The surface covered by the binder lay on the phage gp6-like head-tail connector protein from Caulobacteraceae, and comprised two helical stretches and the loops adjoining them. The binder was a nanobody (VHH), and each design introduced one or two mutations into the running best. All effects on binding described here came from structure prediction, and neither structures nor outcomes were measured.

Target sequence: MAQPVTVAEAKLFLRVEHEVEDGLIQTLIAAAQAKVEGDVGLSLTSTSPAPLRLAILMLVLRAYERGEAVEIQPVEGWIAPYRVVRL

Starting nanobody: QVQLQESGGGLVQAGGSLRLSCAASERLSRIHNIGWYRQAPGKEREFVATIFRGGSTYYADSVKGRFTISRDNAKNTVYLQMNSLKPEDTAVYYCAATLRERGRRVAYWGQGTQVTVSS

Modelled complex:
């Protein structure tokens, strides 16, 4: 299944020029994807809405640039409209 | 420029434990992340574990629950505690650190330490 954010896309977003950290970046993507999927209640793909894909990228950026834990709060406003509602 | 020196590799039986050390020539507080990669013969180098300056840690799925990365800022040293070792863990383990220099992210590597897990 095509992932919502690729290593190549994340590297462009992060402005990383080398391949040395590809494994780390993939791990950050997976962590961010799991947090967003867990919050919205949906599995994500490459065709998922842009705000969800951007949320993954932003969480990766925050972890990579600032050393912050991957948590949903910084992106909550972007992804809340997509949450699956249970009555 | 950052020099990294690994130590603690060796031969160990499956199920055993080993602790790798990586001494950095730069303060850990100036390093964005520092961690471990490994390369088995005939395979591509793969990510193992890293610790970020802020303290967050990340692990490859293949080592989660078995390996623990930690640091000692006073000694400028990062450790990889490897428990429940398997023959698949056999590889040269490299310490790597990433810093920002002149607006770019630059990675520095150690020379590697051999870990061999016998069955």
């Amino acid at each position: 299944m095509a992932q919502p954010v690729t290593v190549a896309e994340a590297k462009l977003f992060l402005r990383v020029e080398h391949e040395v950290e590809d494994g780390l970046i993939q791990t950050l993507i997976a962590a961010a994807q799991a947090k967003v999927e867990g919050d919205v209640g949906l599995s994500l793909t490459s065709t998922s809405p842009a705000p969800l894909r951007l949320a993954i990228l932003m969480l990766v950026l925050r972890a990579y640039e600032r050393g912050e834990a991957v948590e949903i709060q910084p992106v909550e406003g972007w992804i809340a409209p997509y949450r699956v509602v249970r009555l | 420029q950052v020099q990294l020196q690994e130590s603690g590799g060796g031969l160990v039986q499956a199920g055993g434990s080993l602790r790798l050390s990586c001494a950095a020539s730069e303060r850990l507080s100036r390093i964005h992340n520092i961690g471990w990669y490994r390369q088995a013969p005939g395979k591509e180098r793969e990510f193992v574990a890293t610790i970020f300056r802020g303290g967050s840690t990340y692990y490859a799925d293949s080592v989660k629950g078995r390996f623990t990365i930690s640091r000692d800022n006073a000694k400028n040293t990062v450790y990889l505690q490897m428990n429940s070792l398997k023959p698949e863990d056999t590889a040269v383990y490299y310490c790597a650190a990433t810093l920002r220099e002149r607006g770019r992210r630059v990675a520095y590597w150690g020379q590697g330490t051999q870990v061999t897990v016998s069955s």

On the target, one helical stretch contributed G23, L24, T27, L28 and A31 and the other A63 to R66, while the loops supplied V20, E21 and G67 to V70. In the starting model, the nanobody's CDR2 lay across both stretches, its CDR3 reached target E17, E21 and E65, and its framework residues F47 and W109 rested near target L24 and V20, respectively.

The first design, F52L in CDR2, was predicted to bind better than the starting nanobody. The phenylalanine had touched target L24, L28, A63, Y64 and G67, of which the leucine kept only A63 and G67. Binder S56 exchanged its hydrogen bonds to the backbone of target G67 and A69 for packing against A69, and binder Y58 lost contact with target T27. These losses did not explain the gain, although a smaller side chain may have fitted more easily beside the target loop. F52L was carried forward.

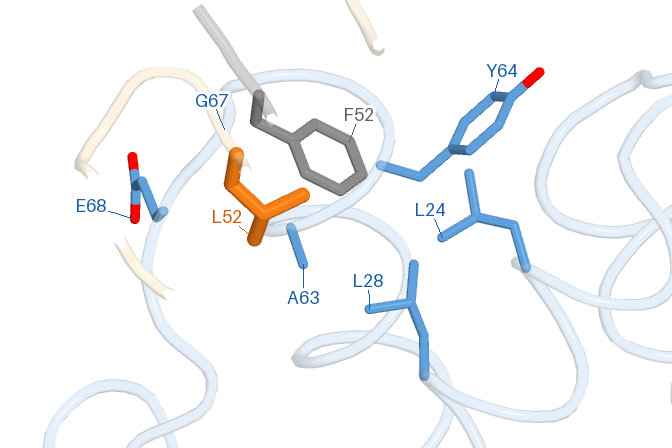
F52L beside target L24, L28, A63, Y64 and G67, with the old side chain in gray, the new one in orange and target residues in blue. In every panel, a dashed line is a polar contact in that particular model; the description keeps to bonds found in a majority of the models.

Design 2 combined R53F and Y59H in CDR2, and the modelled interface deteriorated sharply. Binder R53 had hydrogen-bonded to the backbone of target R66, whereas binder Y59 had only grazed target T27. The variant could not be placed reliably on the target, so its contacts were unknown, and this design alone could not separate the two mutations.

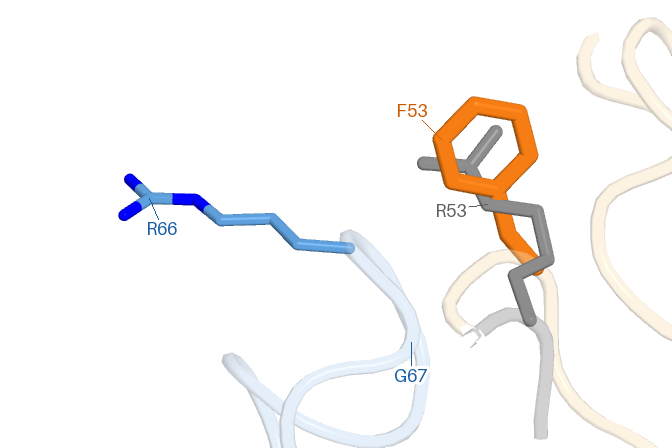
R53F with target R66 and G67.

In design 3, R53Y alone was predicted to be strongly deleterious. Again no dependable binding arrangement emerged. An aromatic replacement for the arginine was thus sufficient for a large loss, perhaps because a rigid ring could not be accommodated against the backbone of target R66 and G67.

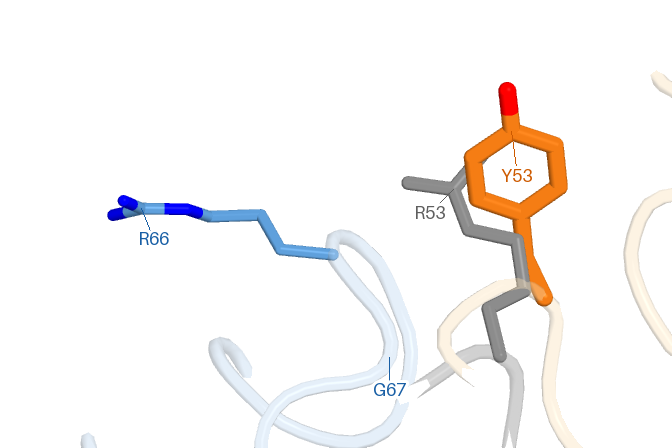
R53Y with target R66 and G67.

Design 4 paired N33L in CDR1 with R105H in CDR3 and was predicted to be neutral. Binder L33 retained the contact with target L24 and packed against target Y64, to whose backbone the asparagine had hydrogen-bonded. Binder H105 touched target Y64 and E65 but lacked the arginine's salt bridge to E65. A gain and a loss may have cancelled, or both effects may have been small. The pair was not kept.

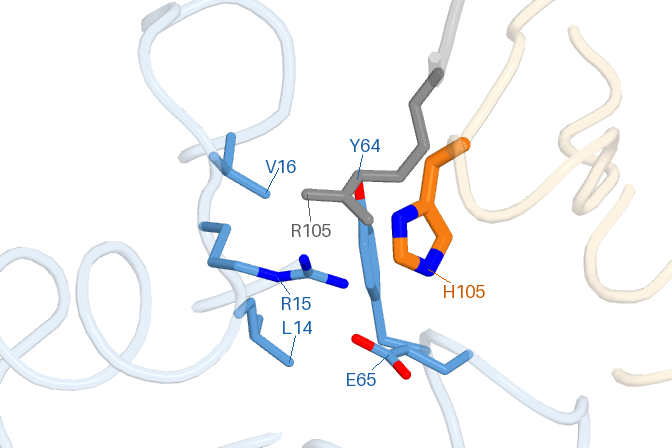
R105H near target L14, R15, V16, Y64 and E65.

With Y58Q in CDR2, design 5 was predicted to bind more weakly. The tyrosine had lain against target L28, A31 and V70 and hydrogen-bonded to the V70 backbone, while the glutamine reached only L24 and L28. Binder H32 switched its backbone partner from target E65 to Y64, binder N33 gained a hydrogen bond to target E21, and binder S56 left target A69. Tyrosine probably suited this site because it could both cover nonpolar side chains and bond to the main chain.

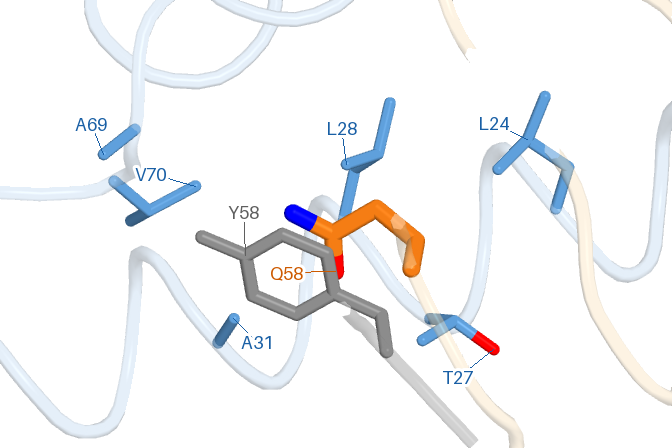
Y58Q among target L24, T27, L28, A31 and V70.

Design 6 introduced N33W and L52M, which together were predicted to be deleterious. The tryptophan preserved the asparagine's contacts and added packing against target Y64, while the methionine touched target R66 and G67 in place of A63 and G67. Binder Y58 lost both its packing and its hydrogen bond with target V70, and binder S56 lost target A69. A loosened hold on this loop was a plausible cause, but it could not be assigned to either mutation.

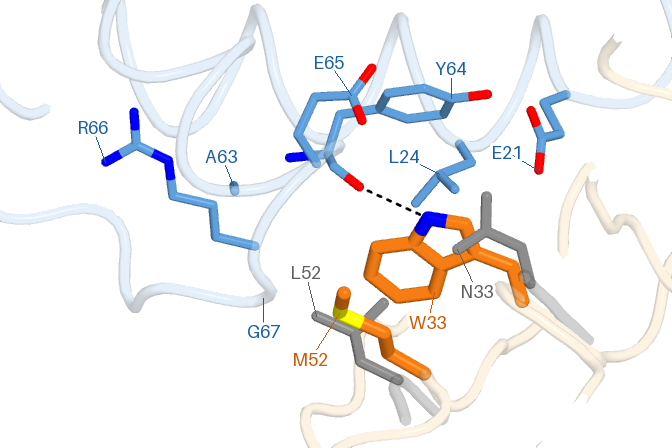
L52M and N33W near target L24 and A63 to G67, with the old binder superposed on the new pose.

In design 7, A107L was made in CDR3, and the modelled interface improved. The alanine had made no consistent contact, whereas the leucine reached target E21, with no other contacts changing. Although glutamate ends in a charge, its methylene groups offer a nonpolar surface, which the longer side chain may have covered. A107L joined F52L in the running best.

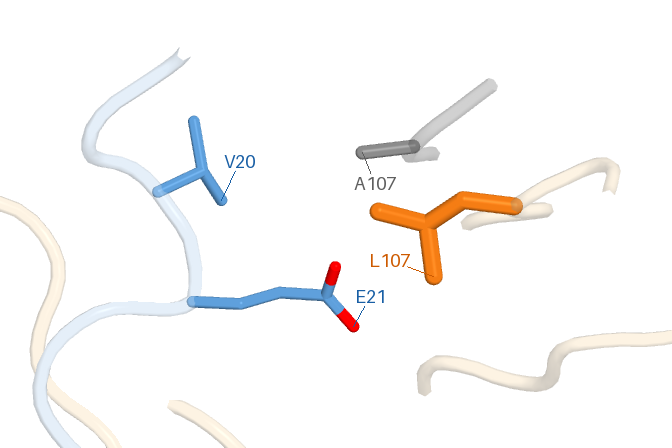
A107L beside target V20 and E21.

Design 8, carrying T50S in CDR2 and L107F, was predicted to bind worse. Lacking the threonine's methyl group, the serine scarcely reached target L24, while the phenylalanine touched target V20 as well as E21. Binder Y58 gained contact with target T27 but lost its hydrogen bond to the V70 backbone. Either thinner packing on L24 or a shift imposed by the ring could have been responsible.

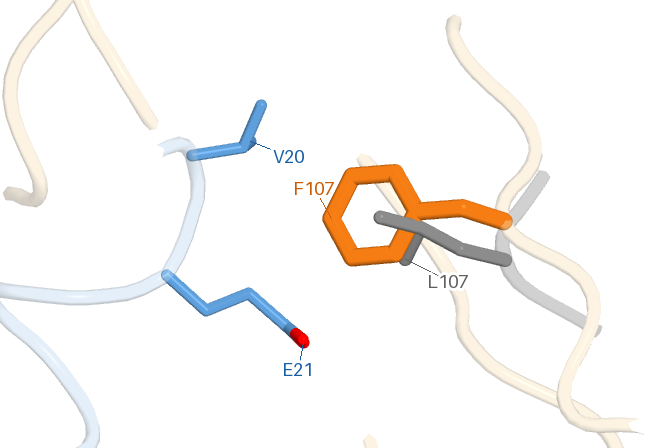
L107F beside target V20 and E21.

S56G and Y58V, both in CDR2, made up design 9 and were predicted to be severely deleterious. The original residues had held target A69 and V70, with the tyrosine also covering L28 and A31, and the variant yielded no trustworthy complex. Shortening both side chains presumably removed much of this support, in keeping with Y58Q, although the flexibility of glycine may also have contributed.

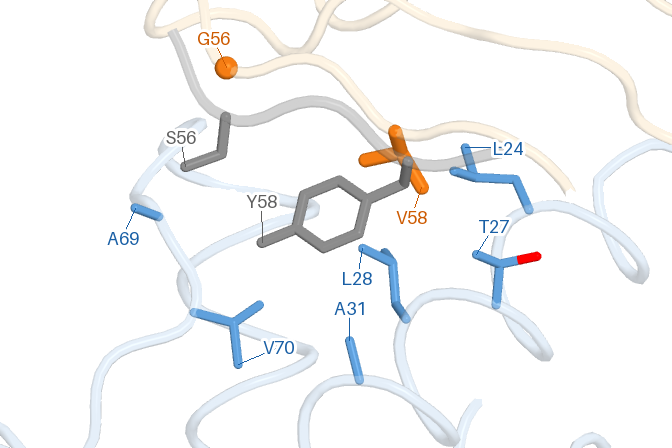
Y58V and S56G with target L28, A31, A69 and V70.

Design 10 contained R53K and was predicted to bind about as well as the running best. The lysine lost the hydrogen bond to the backbone of target R66, but kept a main-chain hydrogen bond with target G67 and packed against that residue. The arginine's bond to R66 therefore appeared replaceable. The running best was unchanged.

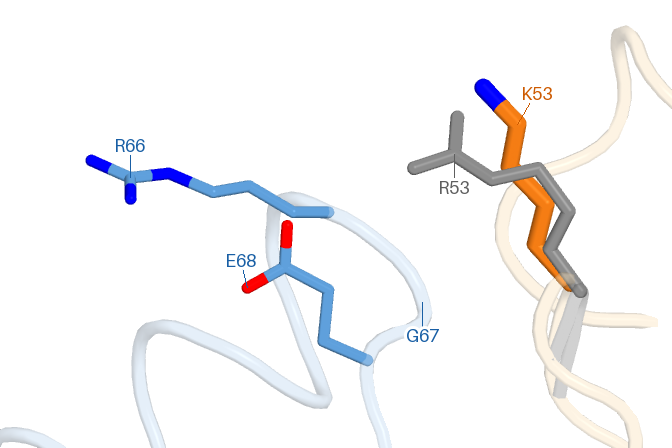
R53K with target R66, G67 and E68.

With L52W in design 11, the modelled interface deteriorated. The tryptophan added packing against target L24, L28 and E68 and hydrogen bonds to the G67 and E68 backbone. Its neighbours gained some packing, but binder T50 lost target L24, binder H32 lost its bond to the backbone of target E65, and binder G54 lost its main-chain bond with target G67. The bulky ring seemed to win its contacts at the expense of those around it.

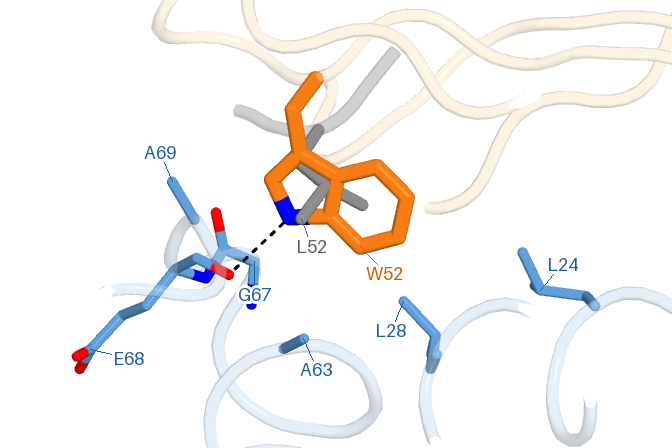
L52W among target L24, L28, A63, G67 and E68.

Design 12, L52R, was predicted to bind far more weakly. The leucine had rested against target A63 and G67, and with arginine the nanobody had no well-defined placement. A long, charged side chain was probably costly to bury in this largely nonpolar site.

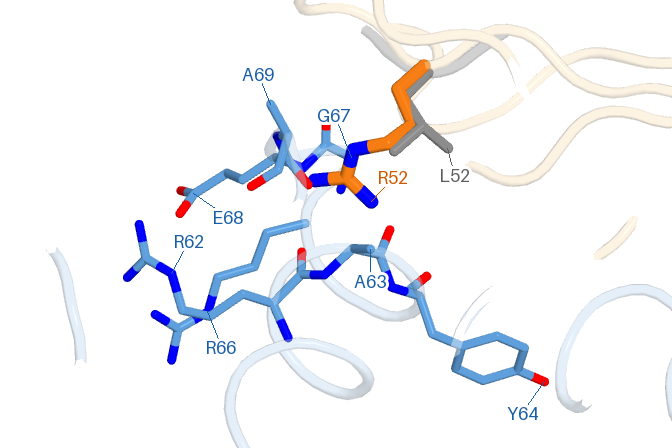
L52R near target R62, A63, Y64 and G67, with the variant superposed on the earlier design's pose.

Y59Q, in design 13, was predicted to be neutral. Both tyrosine and glutamine merely brushed target T27, suggesting a peripheral position. The mutation was not retained.

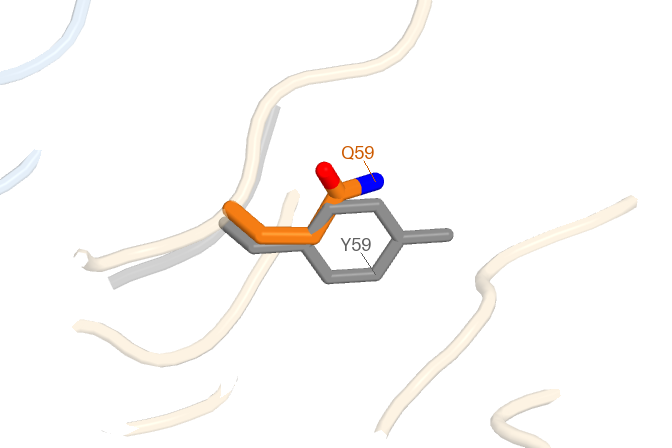
Y59Q, with no target residue near enough to be drawn.

Design 14 combined L52Y with S56W and was predicted to bind worse. The tyrosine touched target A63 and G67, as the leucine had, and the tryptophan extended the serine's contact with target A69 to E68. However, binder T50 parted from target L24, and binder R53 and G54 lost their hydrogen bonds to the backbone of target R66 and G67, respectively. The resemblance to L52W suggested crowding, though either ring could have caused it.

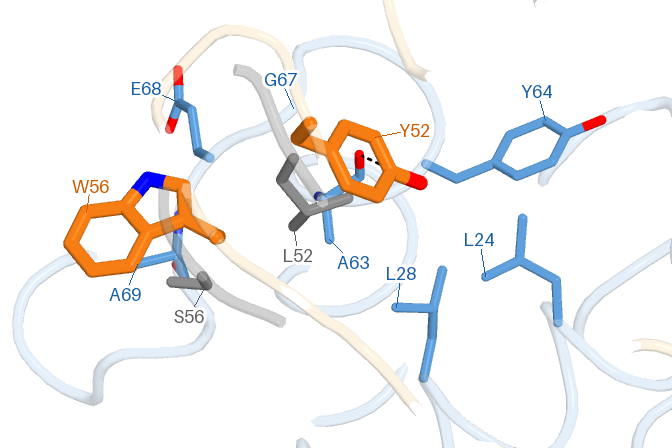
L52Y and S56W with target A63, G67, E68 and A69.

Design 15 brought together N33L and R53I and was predicted to bind more tightly. Binder N33 had by then been only in marginal contact with target Y64, whereas the leucine packed against both L24 and Y64. The isoleucine lay against target G67, giving up the hydrogen bonds to R66 and G67, and binder G54 also lost its bond to G67. Nonpolar packing apparently outweighed these polar losses, but neither mutation was tested alone. Both were carried forward.

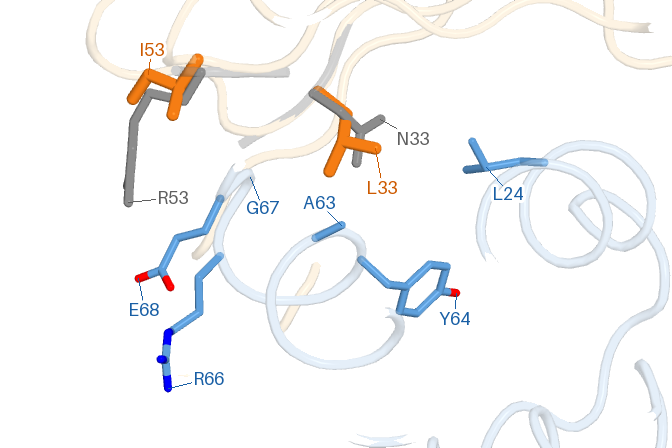
R53I and N33L with target L24, Y64, R66 and G67.

In design 16, R105L was predicted to be deleterious. In the running best, the arginine formed a salt bridge with target E21, packed against target Y64 and hydrogen-bonded to both its side chain and its backbone. The leucine offered only packing against target Y64 and E65, and a new contact between binder Y37 and target E21 did not compensate. The lost polar interactions at this acidic edge were the likely cause, and R105 was kept.

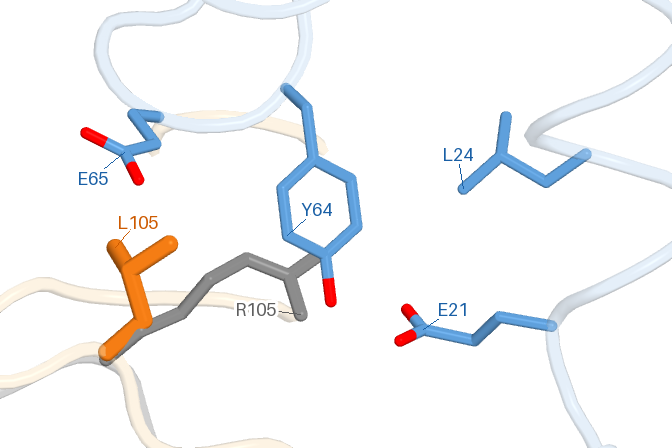
R105L with target E21, L24, Y64 and E65.

The best design overall was design 15, which carried N33L, F52L, R53I and A107L. It was predicted to bind far better than the starting nanobody, and its interface was modelled with confidence.

Final nanobody: QVQLQESGGGLVQAGGSLRLSCAASERLSRIHLIGWYRQAPGKEREFVATILIGGSTYYADSVKGRFTISRDNAKNTVYLQMNSLKPEDTAVYYCAATLRERGRRVLYWGQGTQVTVSS

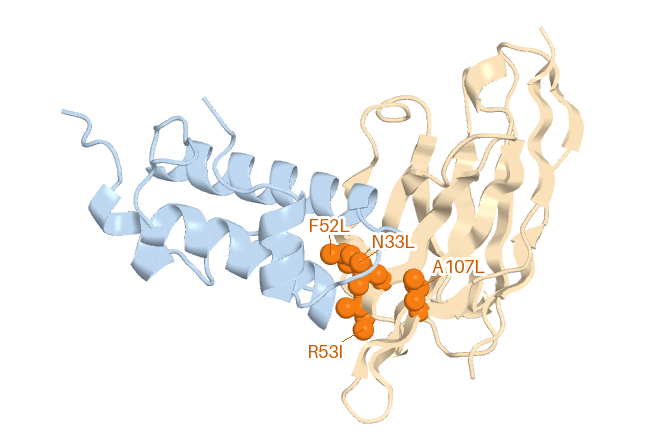
The final complex, with the target in pale blue, the binder in pale orange and the side chains that differ from the start as orange spheres.

Taken together, the predictions favored medium-sized aliphatic side chains on the binder: leucine at 52 beside target G67, leucine at 107 against target E21 and, as a pair, leucine at 33 across target L24 and Y64 with isoleucine at 53 against G67. They also favored keeping binder Y58, which covered target L28, A31 and V70 and bonded to the backbone, and binder R105, which linked target E21 and Y64. Binder H32, F47, T50, S56, R100 and W109 completed the interface, although none was mutated on its own, and position 59 appeared to matter little. The predictions disfavored aromatic rings at 52 or 53, arginine at 52, smaller replacements for Y58 and leucine at 105, and they did not reward added bulk that cost neighbouring residues their contacts with target L24 or the loop from G67 to V70.